The target is the bacterial protein MoeD.

Target sequence: MIEIEVKLFATLVKYRPKESDAFKLPDKTTIAGLLSKLNIPEEETKLIFVNGKKQPMTHEVQHGDRVGIFPPVGGG

Starting nanobody, numbered sequentially along the chain: QVQLVESGGGLVQAGGSLRLSCAASGNIDDLYLVGWYRQTPGSQRELVATIVRASDDDAGNTNYVDSVKGRFTISGDNAKNTVYLQMSSLKPEDTAVYYCNLESDDPGTGRIYTYWGQGTQVTVSS

The two are predicted to dock like this:
């Protein structure tokens, strides 16, 4: 198990888990797997940052990562 | 705690330009979202533009509503903790109070907090 910090911006706040500052995941979980675990449809996301760096859906998160997730804004 | 101060509003003739500033003070994370909104009396605040601010200078993550595309530009200055809205080709329908909104992490909590400025009046005369 790994722990990450999950930051959900704008309209995505409705998906925030109770333990967002220490969210537990299996090892080798991808960003796509994280969204599935959070019940966030991928089409409701536009940008995903890990430790301040933009990453693709296939990126594997690591223990201690800070993950920020942004929705499409203004149809963008 | 984050405080936002908007400035740069005023009276301008149609076709003119203004630059709004949103200066943020306090403890701001290295990843945050800034939006400019505007409001006319009797209406809800409406989004104008957003910018994602990140430590690796990903300033190209901007978005605009259709009515301002090509006329307004949102940008940031990380050294000053300030976000700008450059408004050009202003129209009387752009007349509104403009508000800055910032969403940021509160360090050590994992929560996202939303902050609003007090607003700056923009009046475009025909």
């Amino acid at each position: 198990m790994i722990e990450i910090e999950v930051k959900l911006f704008a309209t995505l706040v409705k998906y925030r888990p109770k333990e967002s500052d220490a969210f537990k995941l299996p090892d080798k979980t991808t960003i796509a797997g994280l969204l599935s675990k959070l019940n966030i449809p991928e089409e409701e996301t536009k940008l995903i940052f890990v430790n301040g760096k933009k990453q693709p859906m296939t990126h594997e998160v690591q223990h201690g990562d800070r993950v920020g997730i942004f929705p499409p804004v203004g149809g963008g | 705690q984050v405080q936002l101060v908007e400035s740069g509003g005023g009276l301008v003739q149609a076709g003119g330009s203004l630059r709004l500033s949103c200066a943020a003070s306090g403890n701001i994370d290295d990843l945050y979202l800034v939006g400019w909104y505007r409001q006319t009396p009797g209406s809800q605040r409406e989004l104008v533009a957003t910018i994602v601010r990140a430590s690796d200078d990903d300033a190209g993550n901007t978005n605009y509503v259709d009515s301002v595309k090509g006329r307004f530009t949102i940008s940031g200055d990380n050294a000053k903790n300030t976000v700008y809205l450059q408004m050009s080709s202003l129209k009387p329908e752009d007349t509104a109070v403009y508000y800055c909104n910032l969403e940021s992490d509160d360090p050590g909590t994992g929560r996202i907090y939303t902050y609003w400025g007090q607003g700056t009046q923009v009046t475009v005369s025909s």

All structures here are computed, and every gain or loss reflects how a predicted interface is rated, not a measurement.

The first candidate carries Gly108Arg, at a CDR3 position with no steady contact with MoeD. It is a better predicted binder than the starting design and becomes the reference. Arg108 only grazes the target's Asp21, while the binder's Asp105 loses its salt bridge to MoeD Lys7. Opposite charges may help, but so light a contact hardly explains the gain.

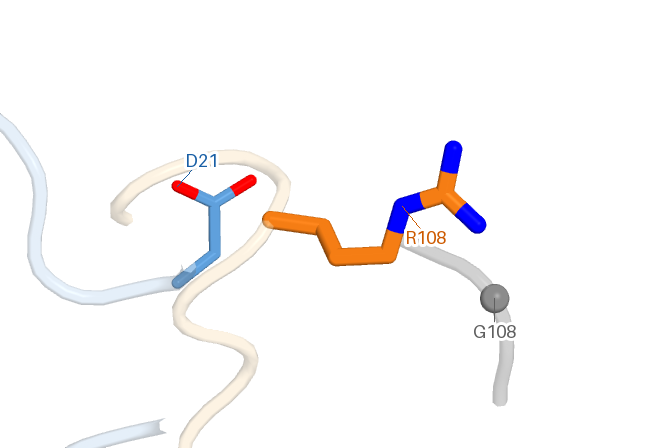
Gly108Arg near MoeD Asp21, with the old binder laid onto the new pose, the old residue gray, the new one orange and target residues blue. Only one of the repeated predictions is pictured each time, with dashes for its possible hydrogen bonds; some don't hold up in repeat predictions, and the text doesn't count them.

Glu103Val and Ile112Asp come together in CDR3, where Glu103 hydrogen bonds to the backbone of MoeD Ala10 and Ile112 lies against the target's Val13. The result is a large predicted loss, with no reliable docking. Valine cannot make that side-chain hydrogen bond, and aspartate brings charge to a nonpolar contact, so either could be responsible.

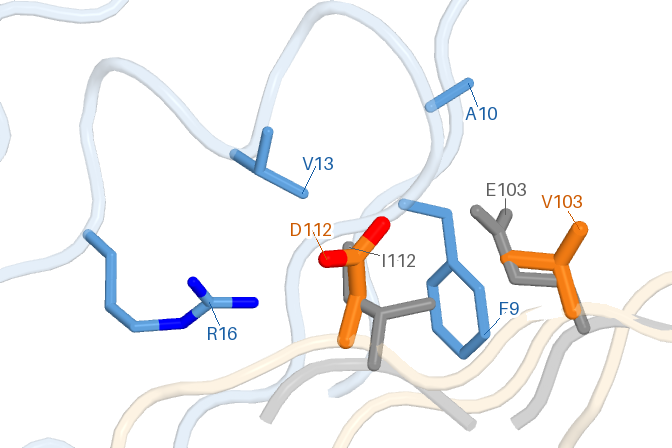
Glu103Val and Ile112Asp with MoeD Phe9, Ala10, Val13 and Arg16.

Asp29Trp replaces a CDR1 salt bridge to MoeD Lys7, and the accompanying Val52Trp replaces a CDR2 residue nestled against the target's Leu47, Phe49 and Phe70. This candidate is a much poorer predicted binder, and its placement is uncertain. Tryptophan may be too big for the space valine fills, though the lost charge pair could matter just as much.

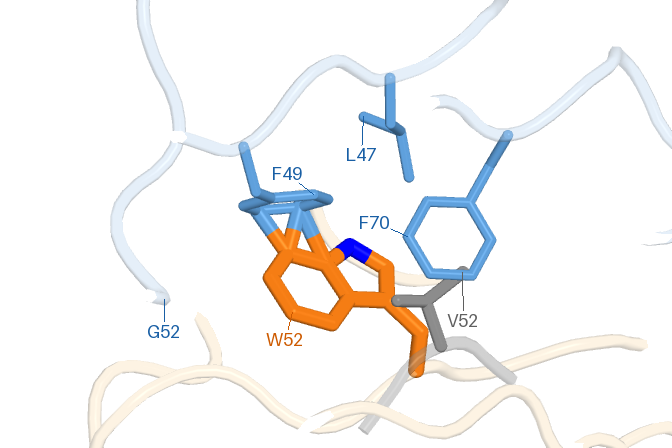
Val52Trp with MoeD Leu47, Phe49, Gly52 and Phe70.

Leu33 in CDR1 rests on MoeD Phe70 and Gly74, and the backbone of Gly110 in CDR3 hydrogen bonds to the target's Arg16. Combining Leu33Phe with Gly110Ala gives a large predicted loss. There is no dependable complex to inspect, but the ring may crowd Phe70, or alanine may disfavor a loop conformation open to glycine.

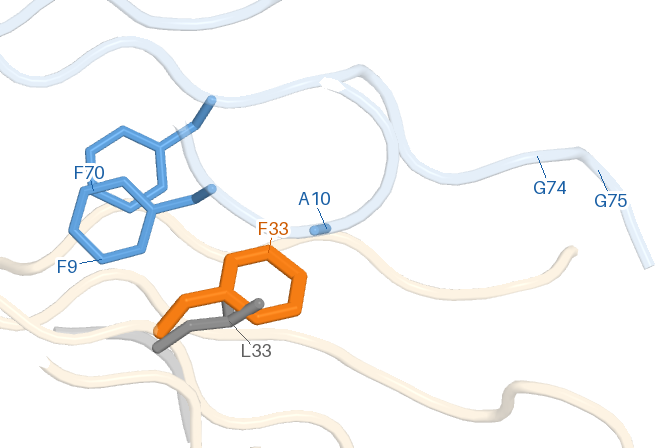
Leu33Phe with MoeD Phe9, Ala10, Phe70, Gly74 and Gly75.

Asp106Arg reverses the charge of a CDR3 residue that makes no lasting target contact. Predicted binding is essentially unchanged, and the reference stays. Arg106 just brushes MoeD Glu5, the binder's Asp105 regains its salt bridge to Lys7, and the Gly110 backbone switches from the target's Arg16 to Ser20. The loop seems to trade contacts without net benefit.

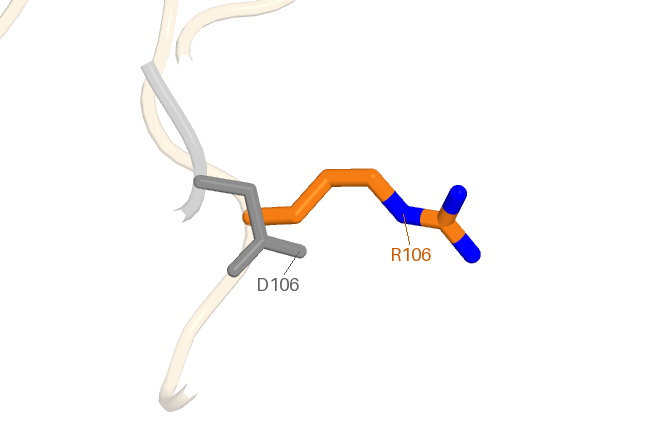
Asp106Arg, with no MoeD residue close enough to be drawn.

The next candidate pairs Leu33Tyr with Asp105Glu. Leu33 sits on MoeD Phe70 and Gly74, while Asp105 touches the target's Lys7 and Phe9, hydrogen bonds to the Leu8 backbone and forms a salt bridge with Arg16. A predicted loss follows, and the binder finds no convincing position. Again an aromatic ring at 33 may fit badly, although the longer acid could also upset the contacts at 105.

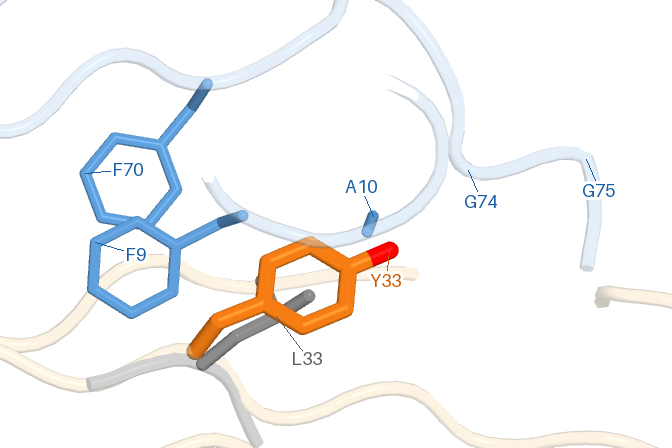
Leu33Tyr with MoeD Phe9, Ala10, Phe70, Gly74 and Gly75.

Ser104Gly removes a CDR3 side chain at a position only lightly touching MoeD Phe9. The candidate is a poorer predicted binder. Gly104 keeps that faint contact, but the framework residue Asn63 loses a hydrogen bond to the target's Lys46. Glycine may loosen the loop and so alter how the whole nanobody sits.

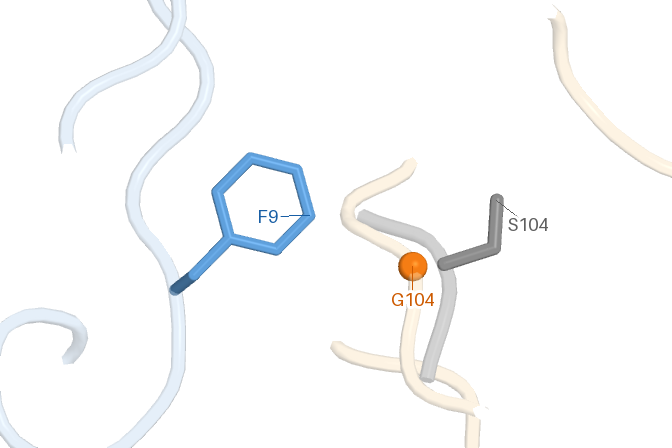
Ser104Gly beside MoeD Phe9.

Tyr32Leu changes a CDR1 residue that skims MoeD Phe9 and Phe70, and Ala59Glu changes a CDR2 residue with no regular partner on the target. Together they bring a predicted loss and leave the docking unresolved. The sparse original contacts do not explain this, though Tyr32 might support the shape of its own loop.

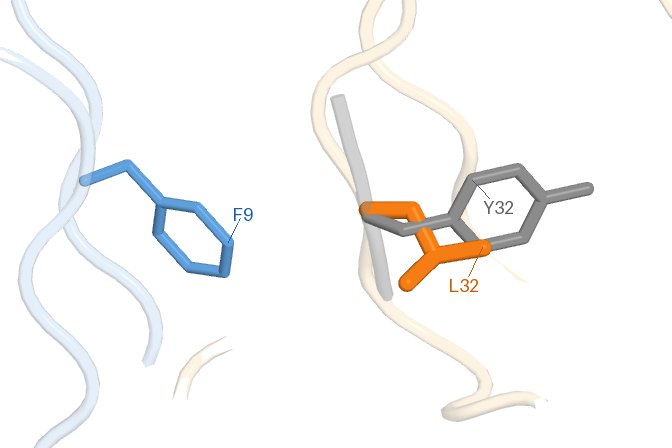
Tyr32Leu beside MoeD Phe9.

In CDR2, Ser55 and Asp56 hydrogen bond to the backbone of MoeD Gly52 and Lys54, respectively. With Ser55Arg and Asp56Ile, the nanobody is a poorer predicted binder. Arg55 finds no steady partner and Ile56 merely grazes the target's Asn51 and Gly52, while the binder's Asp57 takes over the bond to Lys54. Exchanging two backbone hydrogen bonds for one is a plausible cause.

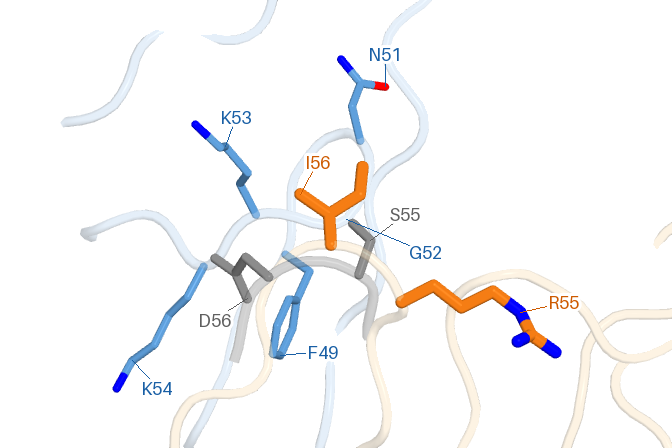
Ser55Arg and Asp56Ile with MoeD Phe49 and the Asn51 to Lys54 loop.

Thr109Ser trims a methyl group from a CDR3 residue that has no consistent contact with MoeD. This is a predicted loss. Ser109 has no such contact either, so the interface offers no explanation; threonine's branching may help shape the loop.

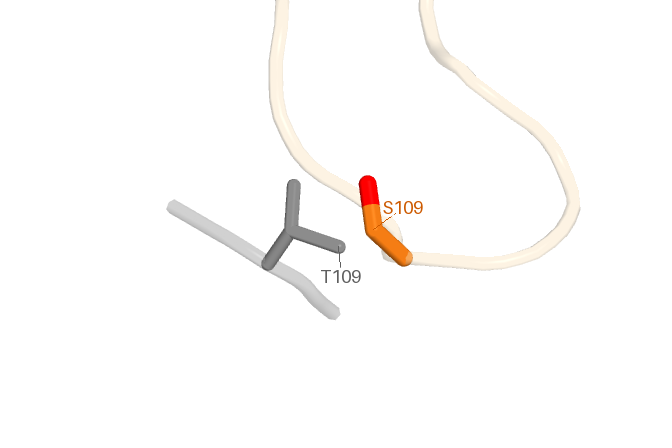
Thr109Ser, with no MoeD residue close enough to be drawn.

Ala54Asp alters a CDR2 residue whose methyl group lies against MoeD Phe49. The predicted loss is large, and no trustworthy arrangement of the complex emerges. A carboxylate pressed against that ring would probably have to shed water without gaining a partner, and it also needs more room than alanine.

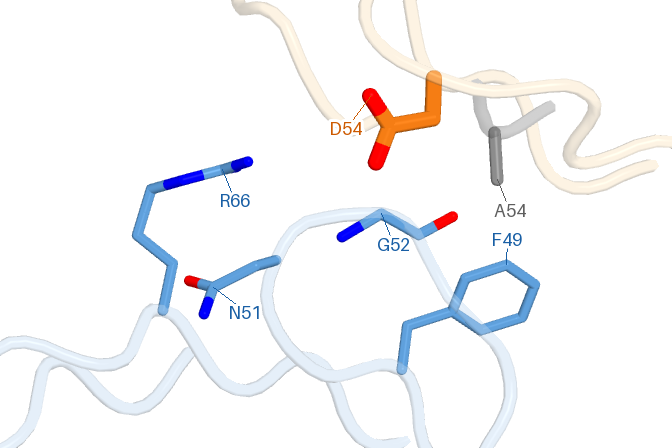
Ala54Asp with MoeD Phe49, Asn51, Gly52 and Arg66.

Ser55Leu changes the serine bonded to the backbone of MoeD Gly52, this time on its own. It makes a poorer predicted binder. Leu55 has only glancing contact with the target's Asn51 and Gly52. Neither leucine here nor arginine earlier keeps the hydrogen bond, which suggests that a small polar side chain suits this spot.

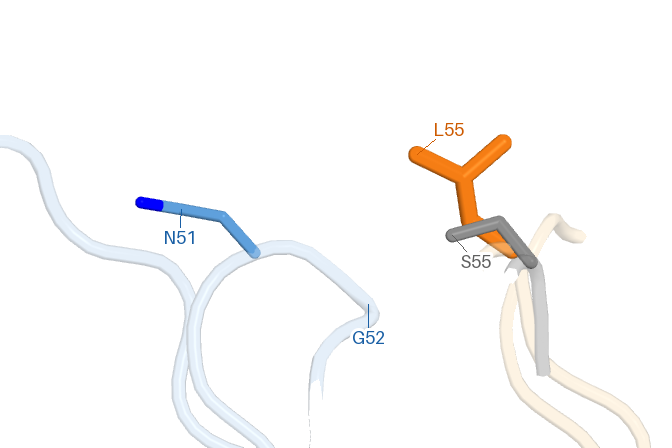
Ser55Leu beside MoeD Asn51 and Gly52.

Leu33Phe returns with Asp105Asn, changing both the leucine on MoeD Phe70 and Gly74 and the acid that meets the target's Lys7, Leu8, Phe9 and Arg16. The pair produces a large predicted loss, with no settled binding mode. Asparagine cannot form the salt bridge, and all three candidates with a ring at 33 have lost ground. Crowding there is a reasonable suspicion, but position 33 never changes alone.

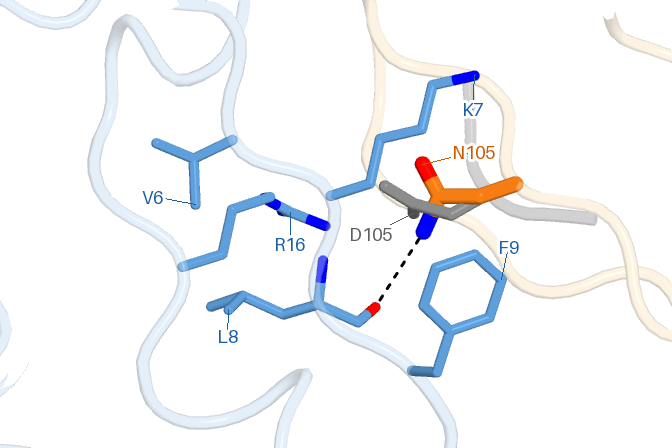
Asp105Asn with MoeD Val6, Lys7, Leu8, Phe9 and Arg16.

Asp56Arg is combined with Pro107Asp. Asp56 bonds to the MoeD Lys54 backbone, while Pro107 in CDR3 lies against the target's Glu5, Lys7, Ser20 and Asp21 and makes a backbone hydrogen bond to Ser20. The candidate is a better predicted binder, and both substitutions enter the reference. Arg56 now bonds to the backbone of MoeD Asn51, whereas Asp107 has no stable target contact. The binder's Leu33 and Glu103 gain packing on Phe9, Arg108 approaches the like-charged MoeD Arg66, and Gly110 loses its bond to Arg16. Arginine keeps a backbone hydrogen bond that isoleucine did not, and removing proline may let CDR3 resettle, but their contributions cannot be separated.

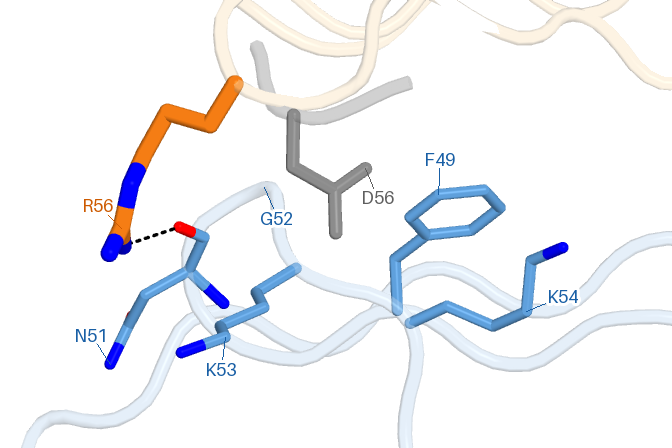
Asp56Arg with MoeD Phe49 and the Asn51 to Lys54 loop.

Asp105Glu and Asp106Arg are now tried together. In this reference Asp105 rests on MoeD Lys7, near the like-charged Glu5, and forms a salt bridge with the target's Arg66, while Asp106 has no steady contact. The outcome is a large predicted gain, and both are carried forward. Glu105 keeps the same partners and Arg106 has none; elsewhere the binder's Asn63 gains packing on Lys46 and Glu103 loses it on Phe9. These contacts do not account for so large an effect. Glutamate may reach Arg66 more comfortably, but neither substitution gave a gain in its earlier setting, so the benefit may depend on the pairing or on the altered loop.

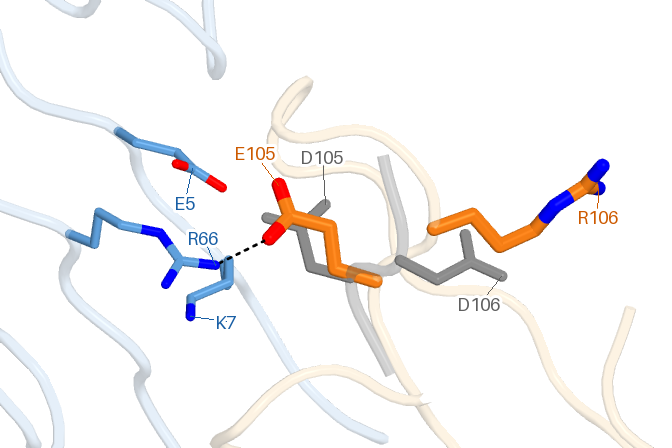
Asp105Glu and Asp106Arg with MoeD Glu5, Lys7 and Arg66.

Glu105Gly removes the side chain that lies on MoeD Lys7, close to Glu5, and pairs with Arg66. This candidate is a far poorer predicted binder. Gly105 scarcely reaches the target's Leu8 and Phe9, and the nanobody shifts. Its Asp29 loses a salt bridge to Arg66, Arg108 moves away from that residue, and Asn63 no longer packs on Lys46. New contacts from the binder's Leu31 to Gly68, and from Ala54 and Arg56 to Gly52, do not compensate. The acid probably helps hold the whole orientation, though glycine's flexibility may also contribute.

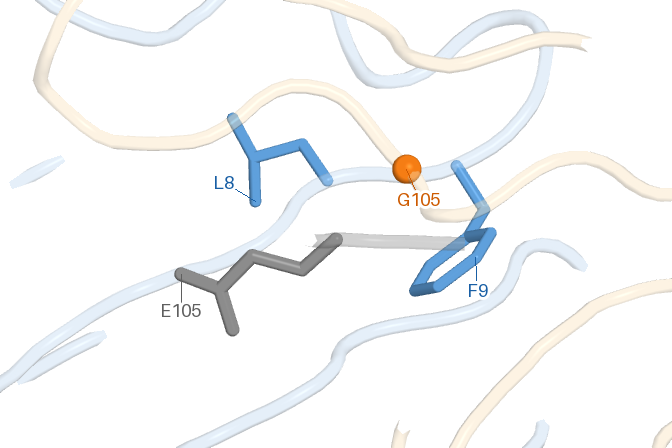
Glu105Gly near MoeD Leu8 and Phe9, with the old binder laid onto the new pose.

The best design overall carries Asp56Arg, Asp105Glu, Asp106Arg, Pro107Asp and Gly108Arg. It is a much better predicted binder than the starting nanobody, with a confidently modelled interface.

Final sequence: QVQLVESGGGLVQAGGSLRLSCAASGNIDDLYLVGWYRQTPGSQRELVATIVRASRDDAGNTNYVDSVKGRFTISGDNAKNTVYLQMSSLKPEDTAVYYCNLESERDRTGRIYTYWGQGTQVTVSS

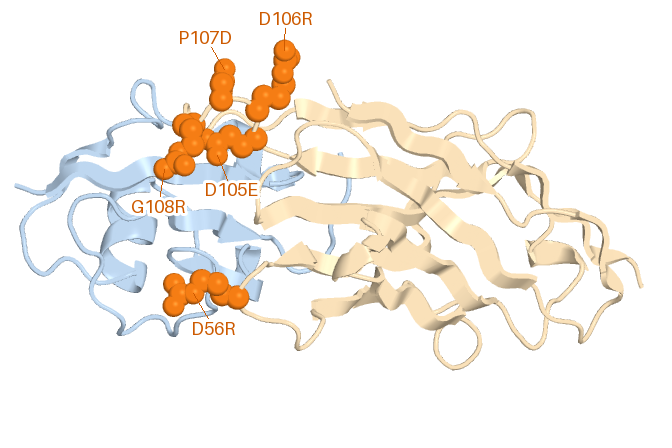
The whole final complex, with MoeD pale blue, the nanobody pale orange and side chains that differ from the start as orange spheres.

The predictions favor a binder that covers MoeD's Phe9, Leu47, Phe49 and Phe70 with modest nonpolar side chains, here Leu31, Leu33, Val52, Ala54 and Ile112. They argue against an acid at 54 and, less certainly because the substitutions were paired, against rings at 33 and 52 or an acid at 112. Beside this patch, the target's Lys7 and Arg66 are met by the binder's Asp29, Asp30 and Glu105, with the clearest evidence for keeping an acid at 105.

Around the rim, the predictions favor side chains that hydrogen bond to MoeD's backbone: the binder's Ser55 and Arg56 at the Asn51 and Gly52 turn, Glu103 at Ala10, and framework Tyr37 and Asn63 along the C-terminal tail. Nonpolar replacements at 55 and 56 appear only in poorer predicted binders. In CDR3, the favored design has Arg106, Asp107 and Arg108 and retains Ser104 and Thr109. Trimming either of those last two brings a predicted loss despite little or no contact when tested, which suggests that the loop's shape matters as well as what it touches.